The target is a DUF4279 domain-containing protein from Paenibacillus, with this sequence: MSIRGNCALCFTDSQLNHSEISRILKLTPSTVIERGQVISEALKKKSDTSKWIYKEPILQGEEVSQTLTRLLERLDHEVINNVIRKSNNSCIAIYINSEMAQIGFELSNKAINLLSKFDLRLDIHILSFGLAED

The starting nanobody has this sequence: QVQLVESGGGLVQAGGSLRLSCAASGSIPRILMMGWYRQAPGKQREVVATSISEGTTRYADSVKGRFTISRDNDKNTVDLQMNNLKPEDTADYYCRAAVQLLDNPRYDYWGQGTQVTVSS

Predicted structure:
């Protein structure tokens, strides 16, 4: 039984367009969403915001801190500050899901120290499918 | 708006079988999990069976070997075949779907429920 998901760098409603963000950070985004873009036909939802998202998947057998560290190590502190200051919201998001009702993961000292170098909020999103383990 | 519609509940004698079906309305971009949950009067809702997008199925210990979950990704349906039913299986059965949209928020949908009553 394992944790699945990703760690993501997300910029919302940036003054920079998504091509500029990609060029500045030297990263190819995983997802780009424009304001007004249809994000679900079934739900009839359009995005209220623009978003630039770069994701690192949690690999099989990998701890969340390893995934988070890998994401943070791709970032240049000086370069990313230009994007952060021009965006309404900037964050590192951890998205996890698990079959289990009780979900635990660790944040290593290395991952915490790396994260502290960036002016980024950490958002954690957990979706449990509720299987009990005794 | 995603709606989950359950069917197949009813009254059955102990030892009997029922097949529950759940259909999700519309086209859903990504379903992480579909599953069946149940709630007996005065008890908390509990997981019965789950099917995640990678094909893994899980069952509560109380139903292993008797219940089988099956998922049709083309039709966005999930069925629960319930064999050798026991009075303790009496409950409202609920379908659940957990979905992920392009902007990475997650939505968690529940059906209205279908009653299963197993008589002695």
């Amino acid at each position: 039984m394992s944790i699945r998901g990703n760690c993501a760098l997300c910029f919302t409603d940036s003054q920079l367009n998504h091509s500029e963000i990609s060029r500045i950070l030297k990263l190819t985004p995983s997802t780009v969403i424009e304001r007004g873009q249809v994000i679900s036909e079934a739900l009839k939802k359009k995005s209220d915001t623009s978003k630039w998202i770069y994701k690192e998947p949690i690999l099989q057998g990998e701890e969340v801190s390893q995934t988070l560290t890998r994401l943070l190590e791709r970032l240049d502190h000086e370069v990313i500050n230009n994007v952060i200051r021009k965006s309404n919201n900037s964050c590192i998001a951890i998205y996890i899901n698990s079959e289990m009702a009780q979900i635990g993961f660790e944040l290593s000292n290395k991952a915490i120290n790396l994260l502290s170098k960036f002016d980024l909020r950490l958002d954690i999103h957990i979706l449990s499918f509720g299987l009990a383990e005794d | 708006q995603v709606q989950l519609v359950e069917s197949g509940g009813g009254l059955v004698q102990a030892g009997g079988s029922l097949r529950l079906s759940c259909a999700a309305s519309g086209s859903i971009p990504r379903i992480l999990m579909m599953g069946w949950y149940r709630q007996a009067p005065g008890k908390q809702r509990e997981v019965v069976a789950t099917s995640i997008s990678e094909g893994t199925t899980r069952y509560a210990d109380s139903v292993k070997g008797r219940f089988t979950i099956s998922r049709d990704n083309d039709k966005n349906t999930v069925d629960l075949q319930m064999n050798n039913l026991k009075p303790e299986d009496t409950a409202d059965y609920y379908c659940r779907a957990a979905v992920q949209l392009l902007d990475n928020p997650r939505y968690d949908y529940w059906g209205q429920g279908t009653q299963v009553t197993v008589s002695s």

Numbering runs sequentially along each chain, without an antibody scheme. The site combines target strands carrying Tyr95 and Leu127 with loops carrying Leu43, Glu99 and Phe129. The binder reaches it through all three CDRs and several framework residues. All structures and outcomes are computed from models of the interface, not measured. Each candidate is compared with the reference, the best design so far.

## Candidate 1: T50E/Y107F

T50E/Y107F lowers predicted affinity. In the reference, binder Thr50 has no stable contact, while Tyr107 rests against target Leu43 and hydrogen-bonds to Lys45. Phenylalanine lacks the hydroxyl for such a bond, but the candidate's pose is uncertain and neither mutation can be singled out.

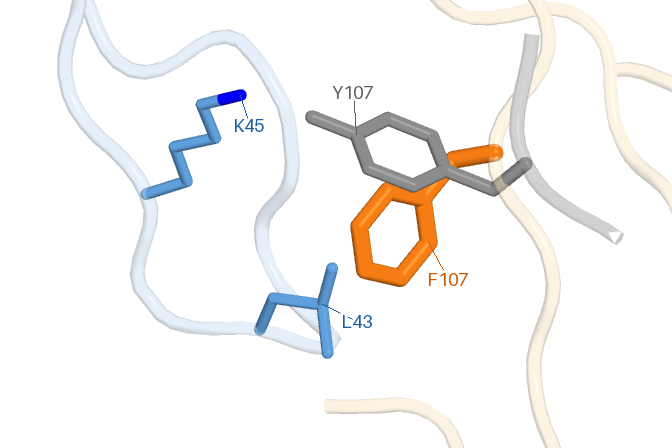
Y107F near target Leu43 and Lys45, with the old side chain gray, the new one orange and target residues blue. Throughout, dashed lines are the polar contacts of just the one model drawn; the text goes by what most predictions agree on, which may be fewer bonds.

## Candidate 2: I52F

With I52F, predicted affinity is essentially unchanged. Binder Ile52, in CDR2, lies against target Arg4 and Glu99. The larger ring keeps both contacts and reaches Phe129 without evident benefit, so the starting design remains the reference.

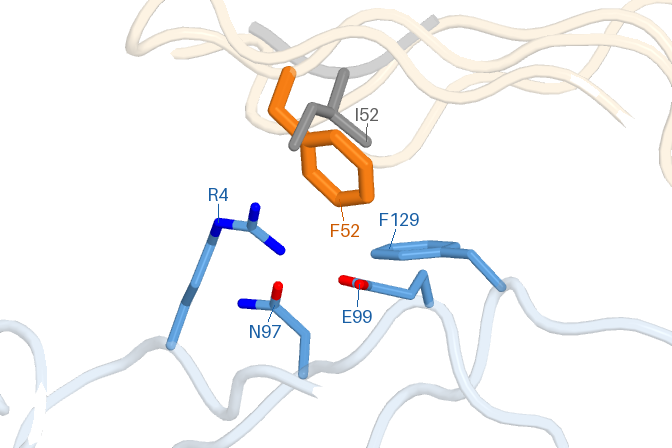
I52F with target Arg4, Asn97, Glu99 and Phe129.

## Candidate 3: S27P/N104S

Predicted affinity is lower for S27P/N104S. Binder Ser27 only grazes target Ala42, whereas Asn104 sits against Tyr95. Proline could constrain CDR1 and serine could be too short to reach Tyr95, but no reliable pose distinguishes these possibilities.

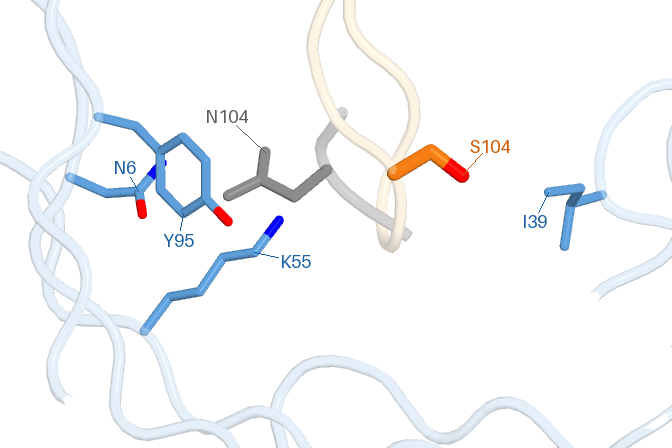
N104S overlaid on the reference pose, near target Asn6, Ile39, Lys55 and Tyr95.

## Candidate 4: S27N/R58Y

The pair S27N/R58Y gives lower predicted affinity. Binder Arg58 lies against target Glu99 and Leu131, and tyrosine removes a positive charge beside that glutamate. This may matter, although the pose is uncertain and the change at position 27 could also contribute.

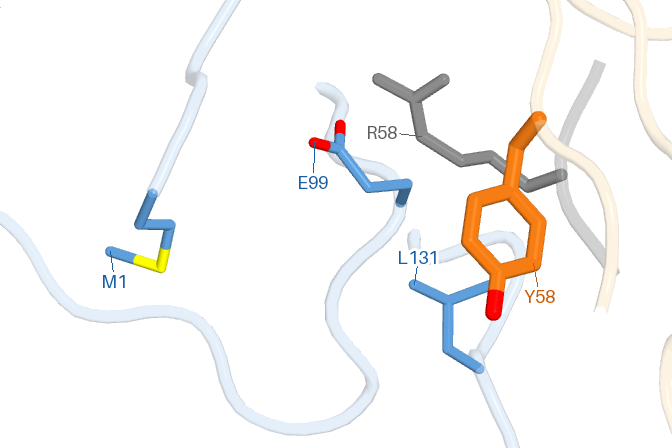
R58Y with target Met1, Glu99 and Leu131.

## Candidate 5: I52L/R106P

For I52L/R106P, predicted affinity is higher, and this candidate becomes the reference. Binder Leu52 trades target Arg4 for Phe129 while retaining Glu99. In CDR3, Pro106 keeps arginine's contact with Leu127 and gives up Tyr95, which neighbouring Pro105 now meets along with His125. More nonpolar packing may explain the gain, though the two mutations cannot be separated.

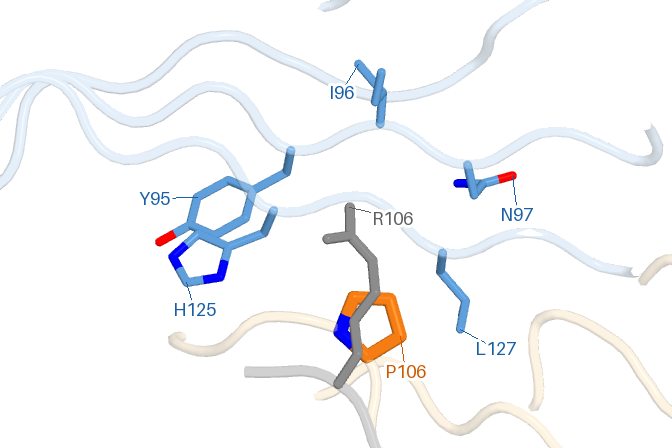
R106P with target Tyr95, Ile96, Asn97, His125 and Leu127.

## Candidate 6: R96P

R96P makes predicted affinity much lower. Binder Arg96, at the base of CDR3, hydrogen-bonds to the backbone of target Ser128. Proline cannot donate that bond and may distort the supporting strand, but the model cannot place this candidate reliably.

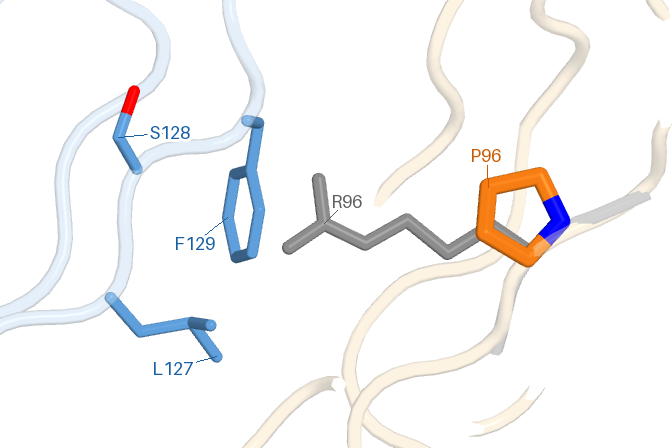
R96P overlaid on the reference pose, near target Leu127, Ser128 and Phe129.

## Candidate 7: M33L

Although conservative, M33L gives far lower predicted affinity. Binder Met33, in CDR1, nestles against target Phe129. Its flexible, unbranched chain may fit the ring better than leucine does, a tentative reading because the new pose is uncertain.

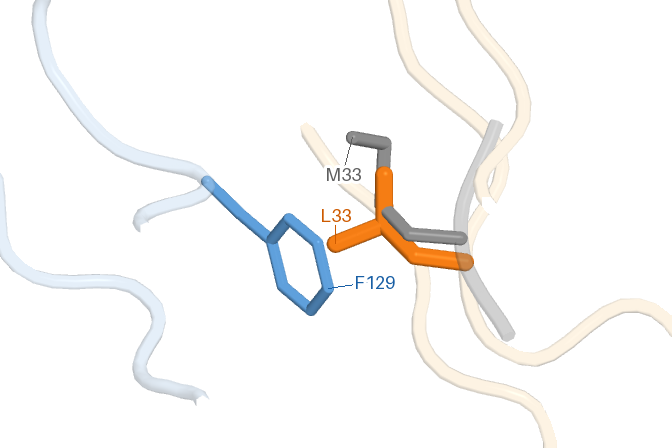
M33L beside target Phe129.

## Candidate 8: P106Y

Predicted affinity is much higher with P106Y, which becomes the reference. Where proline meets only target Leu127, tyrosine also covers Tyr95, Ile96 and His125, and hydrogen-bonds to Asn97 and the Ile96 backbone. Binder Pro105 gives up its contacts there, while Leu101 and Asp103 reach target Ile39 and Leu102 reaches Thr31. The ring appears to fill a surface that proline covers poorly.

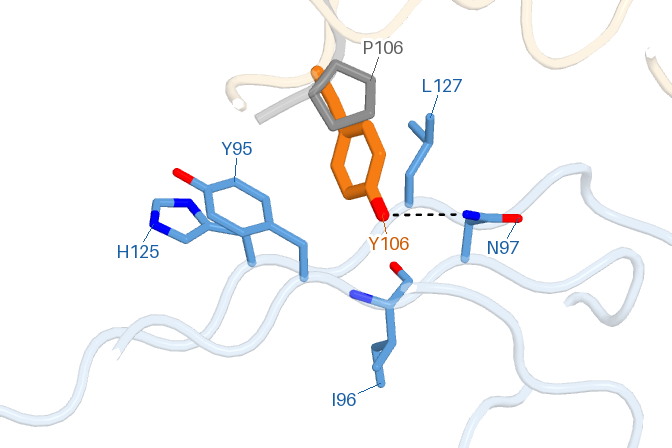
P106Y with target Tyr95, Ile96, Asn97, His125 and Leu127.

## Candidate 9: Y106F

Y106F yields far higher predicted affinity and is carried forward. Both of tyrosine's hydrogen bonds disappear, yet the ring keeps its packing partners and adds target Ile126. This suggests that a close nonpolar fit matters more here than those bonds. Elsewhere, binder Val2 gains a backbone hydrogen bond with target Ala42, Gln1 meets Leu43, and Leu101 withdraws from Ile39, Ser40 and Leu43.

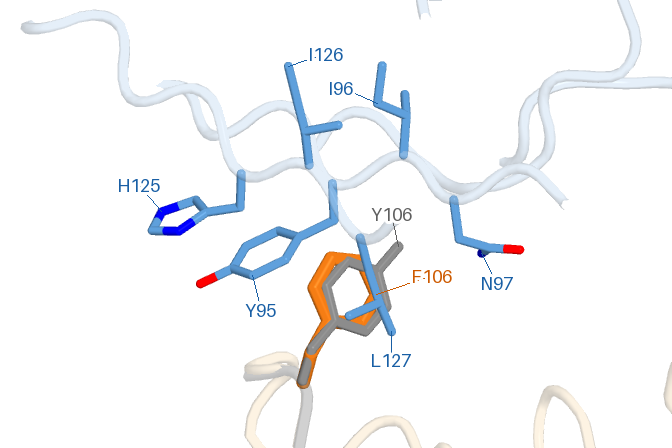
Y106F with target Tyr95, Ile96, Asn97, His125, Ile126 and Leu127.

## Candidate 10: L32I

With L32I, predicted affinity is lower. Binder Leu32 only brushes target Asn97, Leu127 and Phe129, whereas isoleucine packs directly against Phe129. However, the binder's N-terminus shifts, losing the Val2 bond to target Ala42, which may outweigh the new contact.

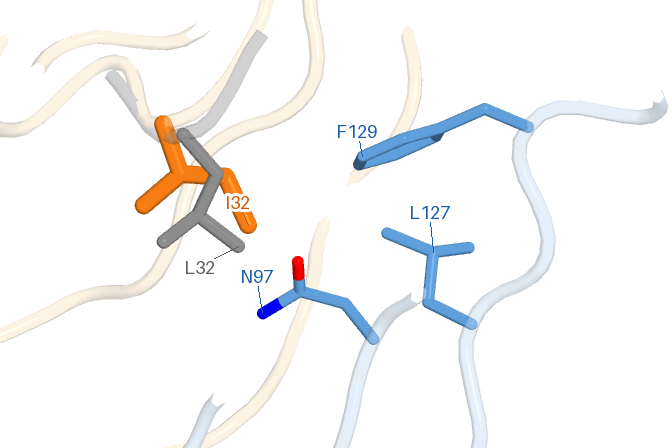
L32I with target Asn97, Leu127 and Phe129.

## Candidate 11: L32P/Y109D

Combining L32P/Y109D leaves predicted affinity far lower. Binder Tyr109 rests on target Leu43, but aspartate, short and charged, finds no lasting partner. Pro32 merely skims target Ala42, and the binder's Val2 bond to that residue is lost. Either mutation could be responsible.

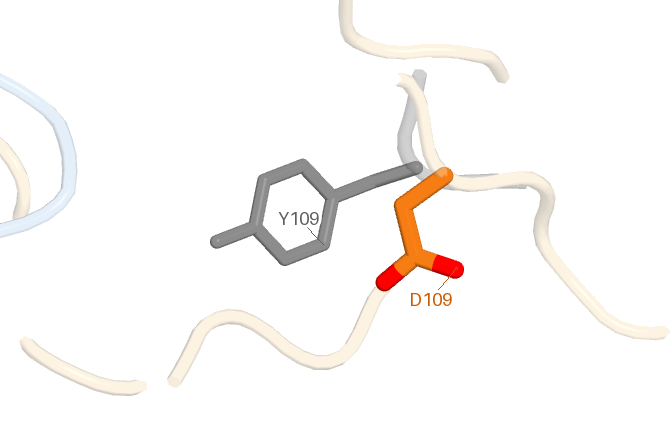
Y109D, with the old binder overlaid on the new pose and no target residue close enough to draw.

## Candidate 12: A98Y

Predicted affinity is much lower after A98Y. The methyl group of binder Ala98, in CDR3, already touches target Phe129, so there is probably little room for a ring. No dependable pose is available to confirm a clash.

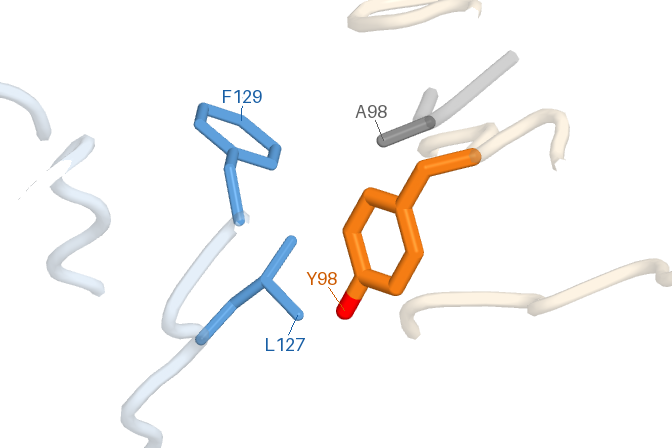
A98Y with target Leu127 and Phe129.

## Candidate 13: L52F

L52F results in far lower predicted affinity. Binder Leu52 now contacts only target Phe129; phenylalanine adds Arg4 and Glu99, while binder Val2 loses its hold on target Ala42. The same ring is neutral against isoleucine in the starting design, so its cost may depend on the surrounding interface and the residue it replaces.

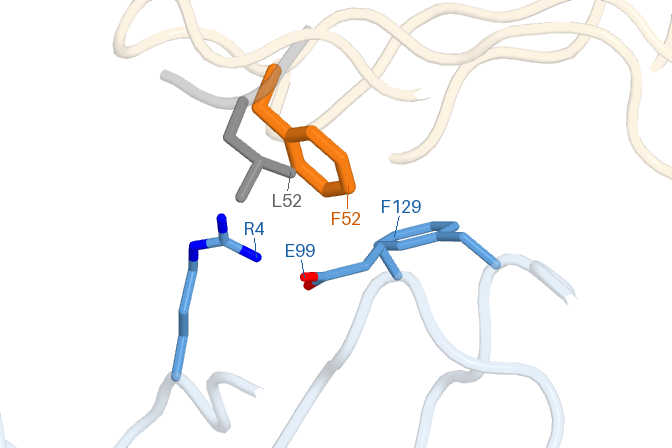
L52F with target Arg4, Glu99 and Phe129.

## Candidate 14: M33Q

For M33Q, predicted affinity is much lower. Glutamine still touches target Phe129, but brings a polar amide to the ring. Binder Arg30 also approaches the like-charged target Lys55, and Asn104 loses its packing there. Taken with M33L, this suggests that both methionine's shape and its nonpolar character matter.

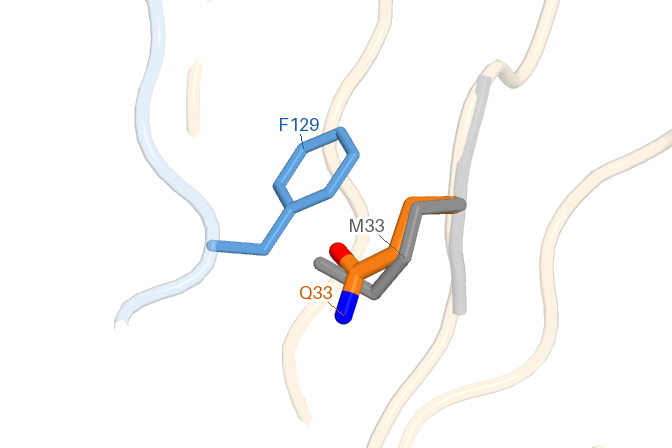
M33Q beside target Phe129.

## Candidate 15: T50D

Predicted affinity ends up far lower with T50D. Binder Thr50 lightly touches target Glu99 and Phe129, and aspartate only the latter. Binder Val47 loses target Gly130, although Arg58 gains a bond to the Glu99 backbone. Negative charge near a glutamate and an aromatic ring is plausibly unfavourable, consistent with the earlier pair containing T50E.

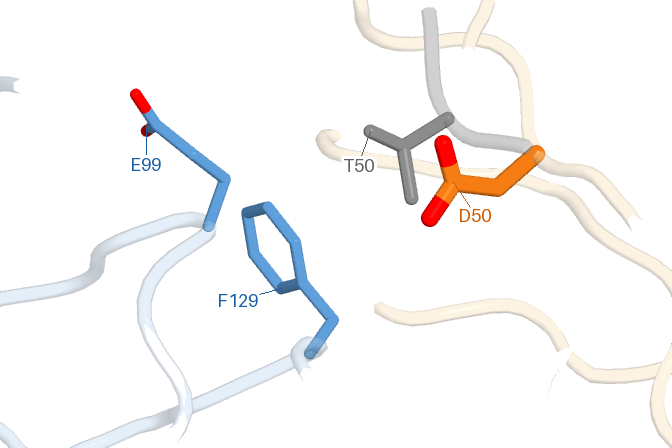
T50D with target Glu99 and Phe129.

## Candidate 16: F106W

F106W gives much lower predicted affinity. Tryptophan meets the same target residues as phenylalanine, and the only contact lost is between binder Gln1 and target Leu43. The contacts do not explain so large a drop, though the bulkier ring may fit less well.

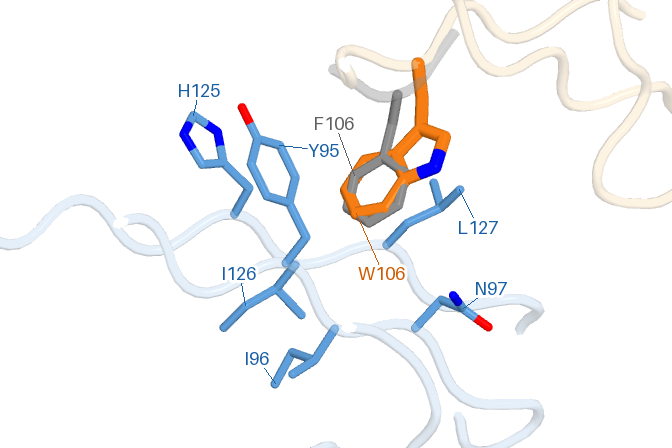
F106W with target Tyr95, Ile96, Asn97, His125, Ile126 and Leu127.

## The resulting design

The best design is candidate 9, which differs from the start by I52L/R106F and has a confidently modelled interface and far higher predicted affinity.

Its sequence is: QVQLVESGGGLVQAGGSLRLSCAASGSIPRILMMGWYRQAPGKQREVVATSLSEGTTRYADSVKGRFTISRDNDKNTVDLQMNNLKPEDTADYYCRAAVQLLDNPFYDYWGQGTQVTVSS

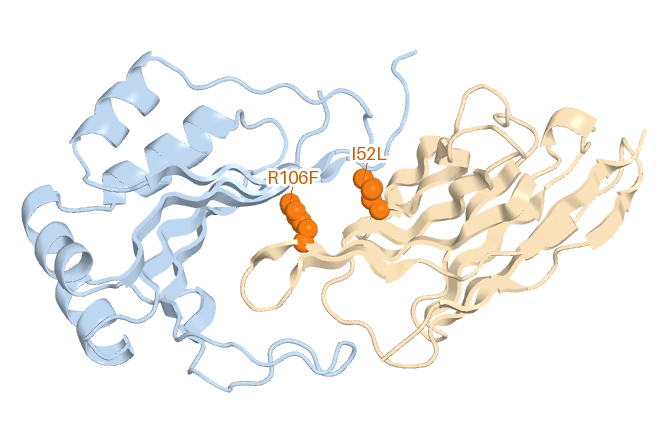
The final complex, with the target pale blue, the binder pale orange and the side chains that differ from the start as orange spheres.

The predictions favor an aromatic ring at binder position 106, covering target Tyr95, Ile96 and His125 through Leu127. Phenylalanine does best there, ahead of the more polar tyrosine and the larger tryptophan. Around target Phe129, they favor methionine at binder position 33, a small alanine at 98 and leucine rather than phenylalanine at 52, with Arg96 bonding to the adjacent Ser128 backbone.

The modelled interface also relies on binder Tyr107 and Tyr109 against target Leu43, the Val2 backbone bond to Ala42, and salt bridges from Arg58 to Glu99 and Asp103 to Lys51, though none is tested alone. The predictions disfavor an acid at binder position 50, proline at 96, bulk at 98 and exchanging Leu32 for isoleucine. Extra contacts with Phe129 do not in themselves raise predicted affinity, and side chains that fit it without unsettling the rest of the interface are preferred.